# Fitting a nanobody to a strand and helix of uS10

An exposed strand edge beside a helix poses a mixed chemical problem. A binder has to satisfy backbone hydrogen bonds, cover hydrophobic side chains and accommodate the charged residues among them. Here that surface belongs to small ribosomal subunit protein uS10 from Phocaeicola vulgatus.

Target sequence: MSQKIRIKLKSYDHNLVDKSAEKIVRTVKATGAIVSGPIPLPTHKRIFTVNRSTFVNKKSREQFELSSYKRLIDIYSSTAKTVDALMKLELPSGVEVEIKV

Starting nanobody: QVQLVESGGGVVQPGRSLRLSCAASGFVSRILLMGWYRQAPGKQRELVARIVILSGSKNYADSVKGRFTISRDNSKNTMYLQMNSLKPEDTAVYYCAASETIYLSGRYDYWGQGTQVTVSS

Computed backbone of the complex, before any changes:
């Protein structure tokens, strides 16, 4: 029985996303599946300008950069056991994981 | 897309049973995960039970283990929640949820409108 699974990881912390990707790869390989990746996807940056109303006539506008780091993992020759293992996996907060079949 | 319609809610006395149904229609072939959630007034929506479609693996909230059973009839695209030994604390609106993508955060793609379950004498 063979099944392709695509996993997309996203975090604002690149260390968290990389460590989580590594854990996912280890877990999936333990179920006998074939893994491609993790592949980095383009970093998405958003820049925010915030006015600080408590500082009248001071140039109190600040710019904040929020970078979103993404990784893609493709899994081949997976089984239902692979999906169950991924569902049980404990990952740190701040990492979003999407699993599509 | 996918539509979910809950049924089977009602008013029952403590200790009685109810069976909730969730009928899924539309493009249901890609659903990987289904579940039941509930929300009591003034509280956050919480997981009650879920089932992974591929494996049939089930998961329950601690507060309902041993009392509630999730099941699914693949031929009818219908999910059930058998609720036994009901308590006043189980009073809530119960929602059916389904997803084509498994989000480890617990988010779902599709939600039903909800069915009220009230447990009181």
């Amino acid at each position: 029985m063979s099944q392709k699974i695509r996993i997309k990881l996203k975090s604002y912390d690149h260390n968290l996303v990389d460590k989580s990707a590594e854990k996912i790869v280890r877990t999936v390989k333990a179920t006998g599946a074939i893994v491609s990746g993790p592949i980095p996807l383009p970093t998405h940056k958003r820049i925010f300008t915030v006015n600080r109303s408590t500082f009248v006539n001071k140039k109190s506008r600040e710019q904040f950069e929020l970078s979103s780091y993404k990784r893609l993992i493709d899994i081949y020759s997976s089984t239902a056991k692979t999906v169950d293992a991924l569902m049980k996996l404990e990952l740190p907060s701040g990492v979003e994981v999407e699993i599509k079949v | 897309q996918v539509q979910l319609v809950e049924s089977g809610g009602g008013v029952v006395q403590p200790g009685r049973s109810l069976r909730l149904s969730c009928a899924a229609s539309g493009f249901v072939s890609r659903i990987l995960l289904m579940g039941w959630y509930r929300q009591a007034p003034g509280k956050q929506r919480e997981l009650v039970a879920r089932i992974v479609i591929l494996s049939g693996s089930k998961n329950y909230a601690d507060s309902v283990k041993g009392r509630f059973t999730i099941s699914r009839d693949n031929s009818k695209n219908t999910m059930y929640l058998q609720m036994n030994s009901l308590k006043p604390e189980d009073t809530a609106v119960y929602y059916c949820a389904a997803s084509e993508t498994i989000y480890l955060s617990g988010r779902y793609d599709y939600w039903g409108q909800g069915t009220q379950v009230t447990v009181s004498s």

All structures and binding outcomes here are computed, not measured. Numbering is sequential along each chain and follows no antibody scheme. Each variant is compared with the reference, meaning the best design so far.

In the starting model, binder I102 and L104 in CDR3 form backbone hydrogen bonds with target I99 and V97, respectively. CDR2 meets the target helix at A80, D84 and M87, while CDR1 reaches target M87 and V101.

## CDR1 and its neighbouring loops

L33Q, in CDR1, is predicted to diminish binding greatly. The leucine rests against target M87, and with glutamine the model finds no reliable binding arrangement. A polar amide is probably a poor partner for the greasy methionine.

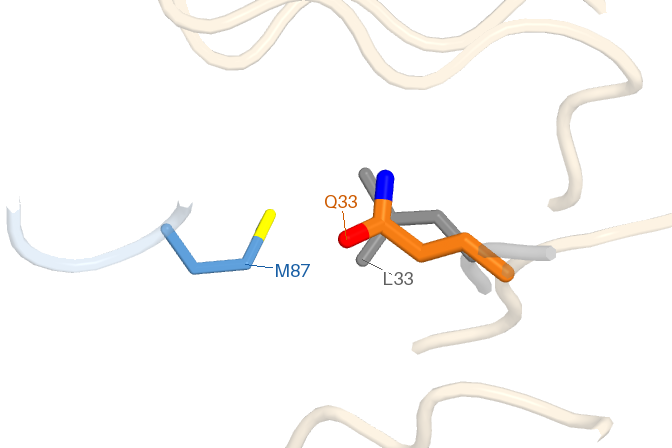
Binder mutation L33Q beside target M87, with the old side chain gray, the new one orange and the target blue. Only one of the repeated predictions is pictured each time, with dashes for its possible hydrogen bonds; the text counts only contacts that most of the models share.

With S57V in CDR2 and Y103V in CDR3, predicted affinity decreases sharply. In the reference, the serine grazes target D84 and the tyrosine lies against target E98. The variant loses both hydroxyls and an aromatic ring and cannot be placed with confidence, but either mutation could be responsible.

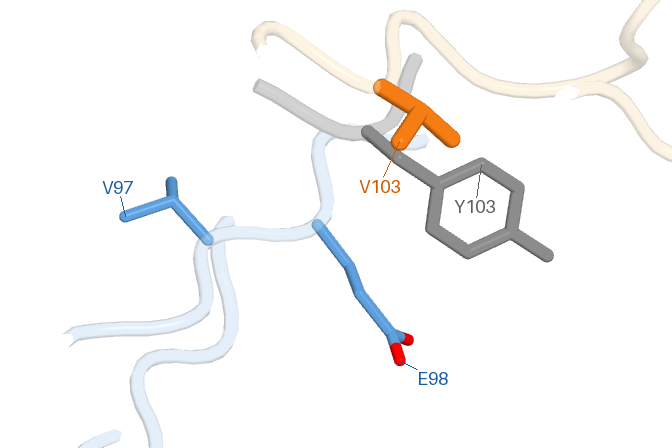
Y103V laid onto the reference pose, with target V97 and E98.

The CDR1 pair R30K and L32F is expected to give a much weaker binder. Binder R30 has no lasting contact, whereas L32 sits against the target's terminal V101. No dependable complex emerges. The phenyl ring may be too bulky there, though its effect is not separated from the lysine's.

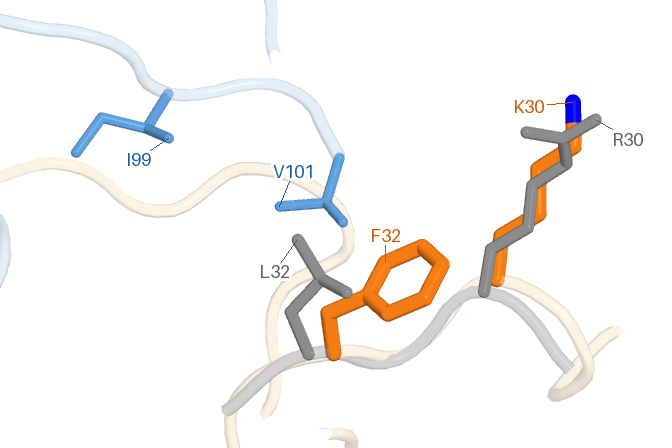
L32F and R30K with target I99 and V101.

## CDR3 along the strand edge

T101I leaves predicted affinity about the same, so the reference keeps threonine. Both side chains lie against target E98 and K100. Each is beta-branched, a shape that suits extended strands, and the threonine hydroxyl appears dispensable.

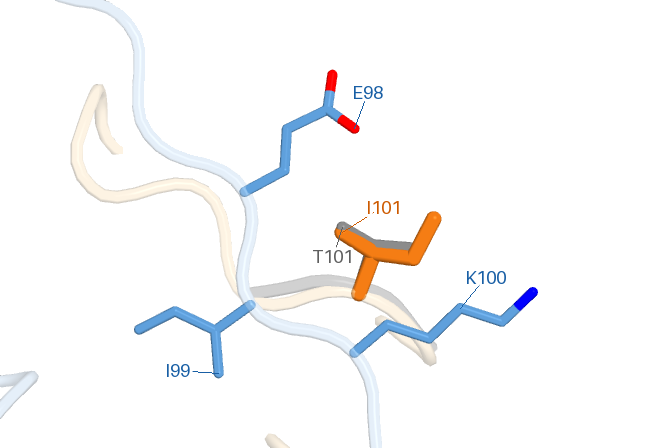
T101I opposite target E98, I99 and K100.

Combining L54F in CDR2 with L104D in CDR3 is predicted to diminish binding severely. Binder L54 only brushes target Q3, A80 and V101, but binder L104 nestles among target M87, V97 and I99. Burying a carboxylate in that hydrophobic patch would be costly and could explain why no convincing complex forms, although the phenylalanine may contribute.

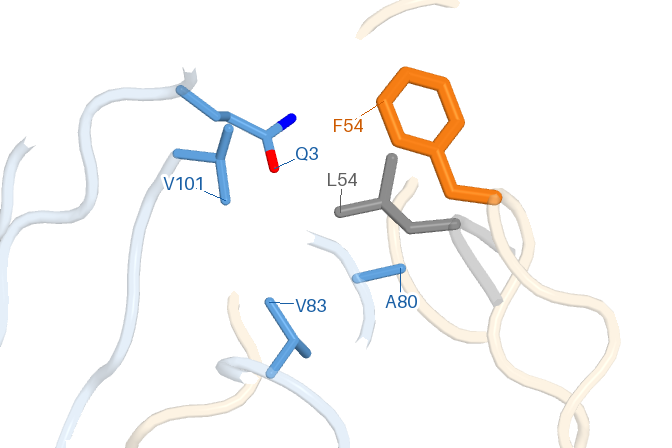
L54F laid onto the reference pose, with target Q3, A80, V83 and V101.

A variant carrying T101Q and Y103I is expected to be a far weaker binder. Both original side chains touch target E98, and the threonine also meets target K100. Branching disappears at one position and replaces a flat ring at the other, and either change might account for the uncertain placement that follows.

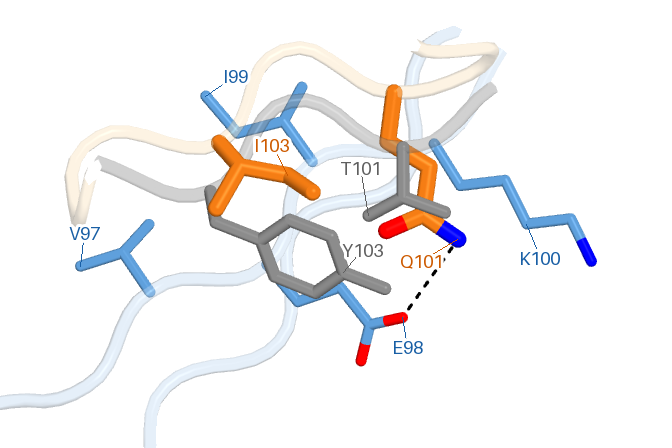
T101Q and Y103I along target V97, E98, I99 and K100.

With L104F, predicted affinity decreases. The phenylalanine keeps the backbone hydrogen bond to target V97 and still touches V97 and I99, but it trades target M87 for L91. Binder I102 also loses its packing against target I99, which suggests that the larger ring fits at its neighbour's expense.

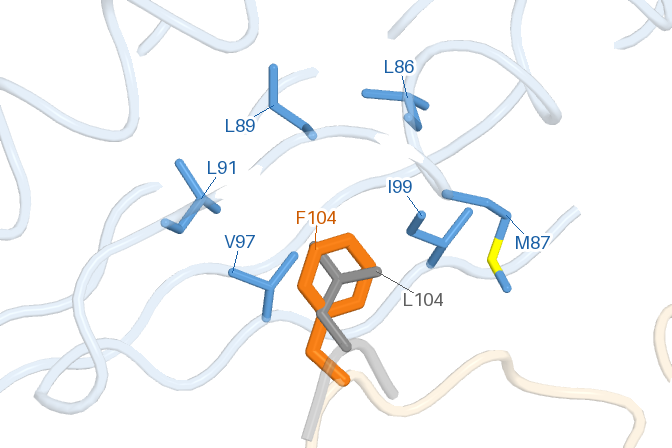
L104F among target L86, M87, L89, L91, V97 and I99.

T101Q alone is predicted to diminish binding heavily. Threonine's contacts with target E98 and K100 give way to a complex that cannot be modelled reliably, so this mutation is damaging even without Y103I. Since isoleucine is tolerated, the position may need beta branching to hold the strand in shape.

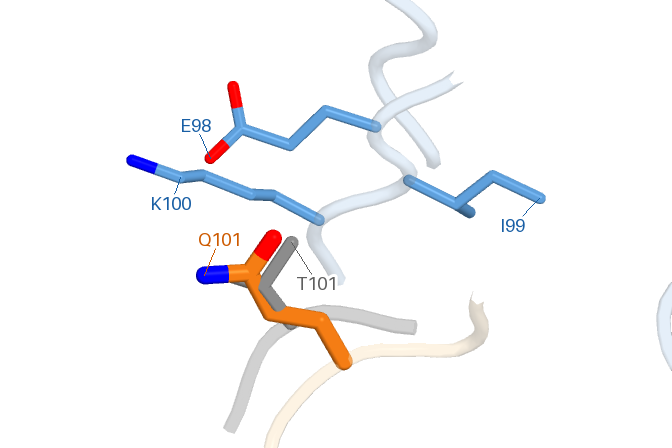
T101Q facing target E98, I99 and K100.

Y103N is expected to make a much weaker binder. Tyrosine offers a broad face to target E98, while the asparagine variant has no well-defined binding position. The short amide probably cannot cover the same surface.

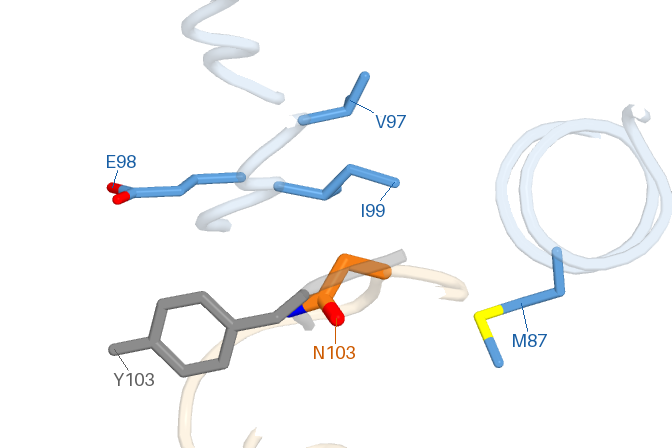
Y103N laid onto the reference pose, with target M87, V97, E98 and I99.

## The rim and the surface around target M87

For R30Y in CDR1, predicted affinity decreases. Neither side chain holds a persistent contact with the target, so the contacts do not explain the loss.

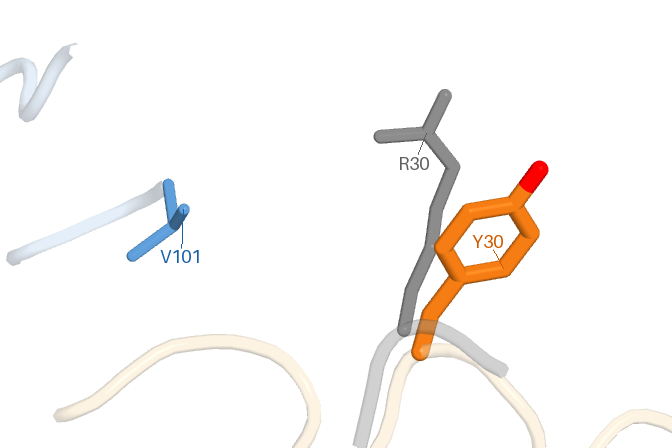
R30Y with target V101.

Together, L33V and I102Y are predicted to diminish binding greatly. Both original residues touch target M87, and the isoleucine also packs and pairs with target I99. The variant has no trustworthy fit, perhaps because tyrosine crowds the space between strand and helix, or because valine falls short of the methionine.

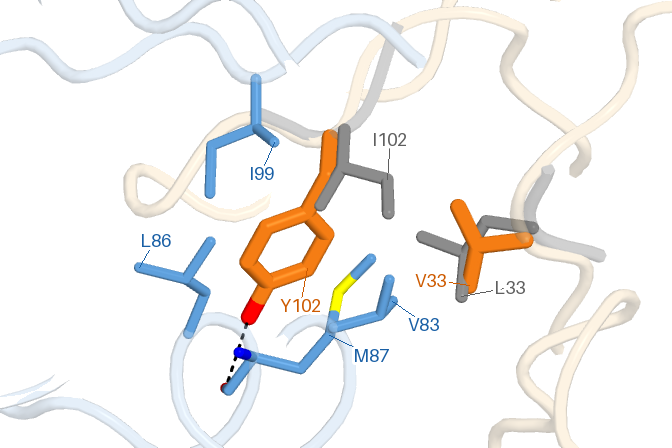
I102Y and L33V with target V83, L86, M87 and I99.

E100T, in CDR3, is predicted to boost binding and becomes the new reference. The glutamate only skims target I99, the threonine makes no regular contact, and binder L104 loses its packing against target M87. These contacts do not account for the gain. Removing a charge at the rim, or adding a strand-friendly residue just before the paired segment, might help.

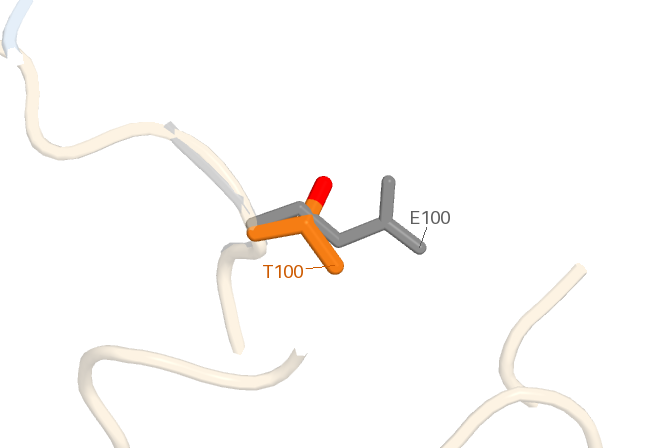
E100T in the binder, with no target residue near enough to be drawn.

## CDR2 and the helix face

V52I leaves predicted affinity essentially unchanged, and the reference stays as it is. Either side chain leans on target M87. Binder L104 regains its own contact with that methionine, but the extra carbon brings no clear net benefit.

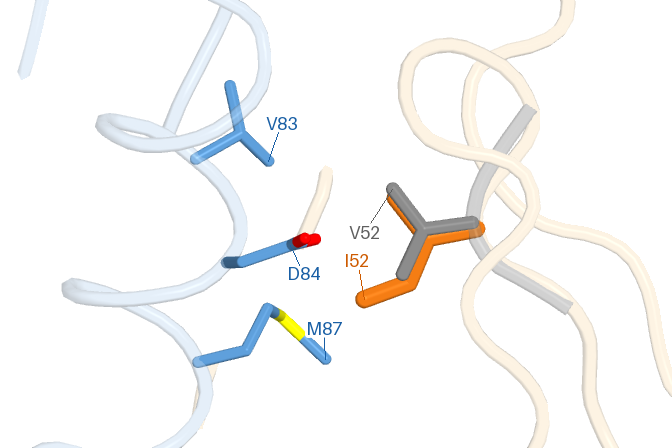
V52I beside target V83, D84 and M87.

The variant with I53L and T101I is expected to be a stronger binder, and both mutations are carried forward. Binder position 53 has no sustained contact before or after, while position 101 stays against target E98 and K100. T101I is neutral in the starting design, so a CDR2 adjustment through I53L is plausible, but the background now differs and neither mutation can take sole credit.

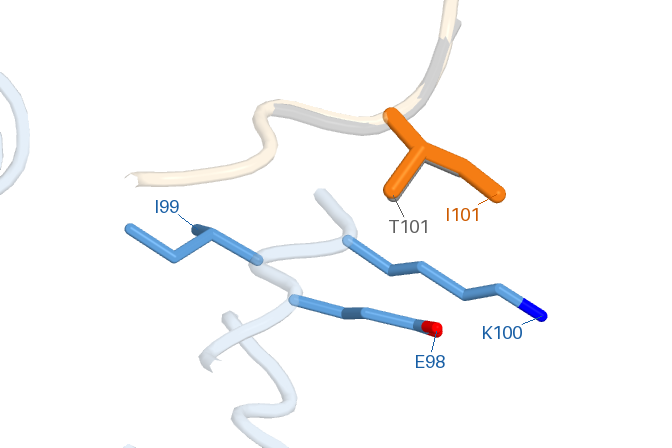
T101I alongside target E98, I99 and K100.

When V52I and K58L are added, predicted affinity increases, and this variant becomes the reference. Binder I52 keeps the contact with target M87, and position 58 has no stable contact as lysine or leucine. Elsewhere, binder S55 gains packing against target V83, while binder L33 eases away from target M87. The loops may settle differently on the helix, though the share due to each mutation is unknown.

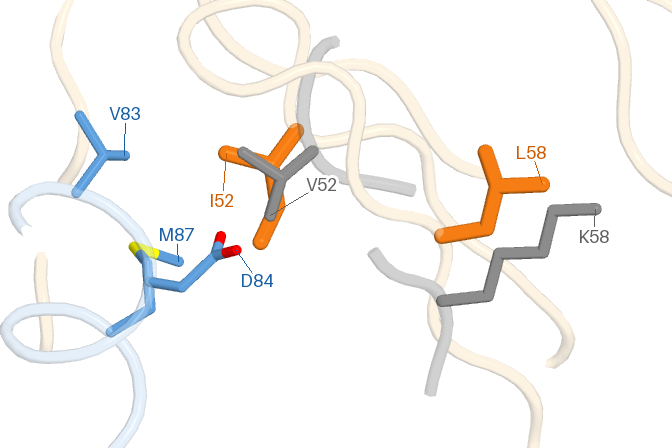
V52I and K58L with target V83, D84 and M87.

## Across the strand and helix

S57K with I102L is predicted to diminish binding drastically. In this reference, binder S57 hydrogen-bonds to target D84, and binder I102 touches target M87 and I99. The variant yields no credible complex. Lysine may be too long to replace serine despite its complementary charge, and leucine shifts the branch point of a closely packed side chain.

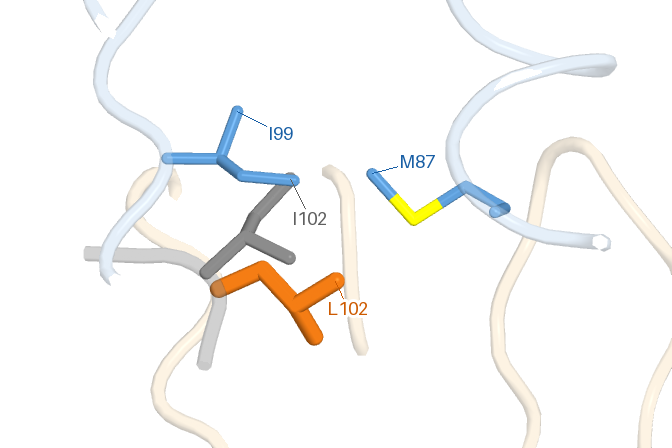
I102L with target M87 and I99.

With L33W and I101H, predicted affinity decreases steeply. Binder L33 now only grazes target M87, while binder I101 lies against target E98 and K100. The model cannot place the variant securely. Tryptophan may be too large, and histidine lacks the beta branching shared by the tolerated residues at 101.

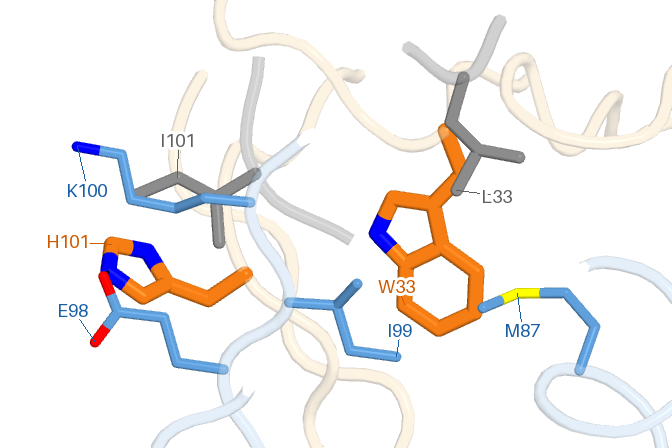
I101H and L33W with target M87, E98, I99 and K100.

R30Y plus I102R is expected to produce a far weaker binder. Binder R30 lightly touches target V101, and I102 covers target M87 and I99, a hydrophobic setting likely to resist arginine's charge. No reliable arrangement is found, although R30Y is unfavorable alone in the starting design and may share the blame.

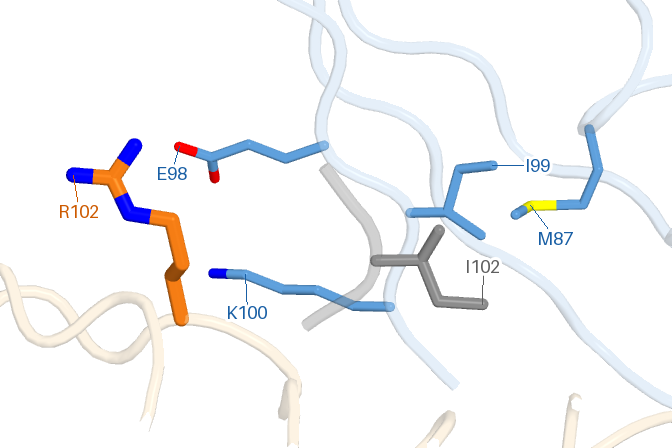
I102R laid onto the reference pose, with target M87, E98, I99 and K100.

L32K in CDR1 and R50V in CDR2 are together predicted to diminish binding severely. The leucine covers target V101, while the arginine has only a glancing contact with target M87. The variant's position is unresolved, possibly because a charge replaces a hydrophobic contact, though R50V could also matter.

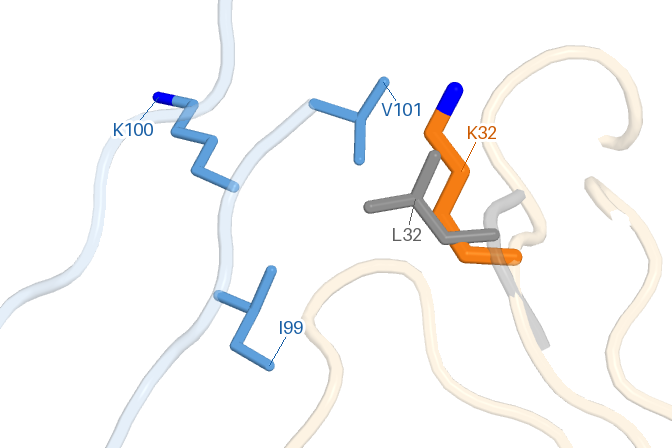
L32K near target I99, K100 and V101.

## The whole interface

The best design carries V52I, I53L, K58L, E100T and T101I. It has a confidently modelled interface and is expected to be a much stronger binder than the starting nanobody.

Final sequence: QVQLVESGGGVVQPGRSLRLSCAASGFVSRILLMGWYRQAPGKQRELVARIILLSGSLNYADSVKGRFTISRDNSKNTMYLQMNSLKPEDTAVYYCAASTIIYLSGRYDYWGQGTQVTVSS

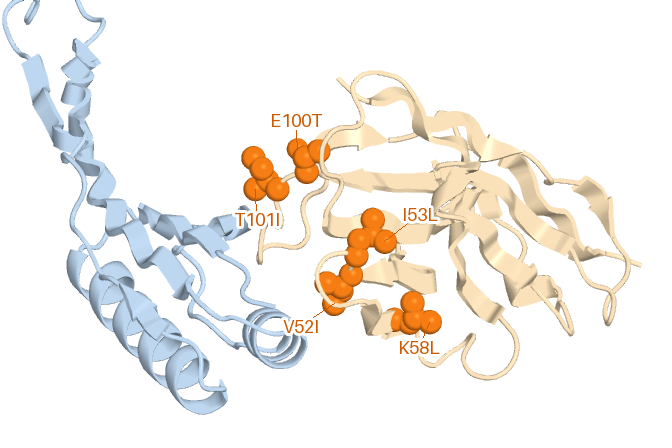
The final complex, with the target pale blue, the binder pale orange and the side chains changed from the start as orange spheres.

The predictions favor a CDR3 that pairs with the target strand and presents aliphatic side chains to target M87, V97 and I99, with isoleucine at binder position 102 and leucine at 104. On the strand's other face, they favor beta-branched threonine or isoleucine at binder position 101 against target E98 and K100, and tyrosine at 103 against target E98.

Around that core, the favored design uses binder L32 and L54 to cover target V101, binder I52 to meet target M87, and small hydroxyl side chains at binder 55 and 57 to hydrogen-bond with target D84. Positions just outside the contact surface deserve attention too, since every predicted gain includes a mutation at one of them (binder 53, 58 or 100).

Among binder substitutions, the predictions argue directly against glutamine at 33 or 101, asparagine at 103, phenylalanine at 104 and tyrosine at 30. With less certainty, because those mutations come in pairs, they also discourage charges at 32, 102 or 104 and bulky rings at 32, 33 or 102.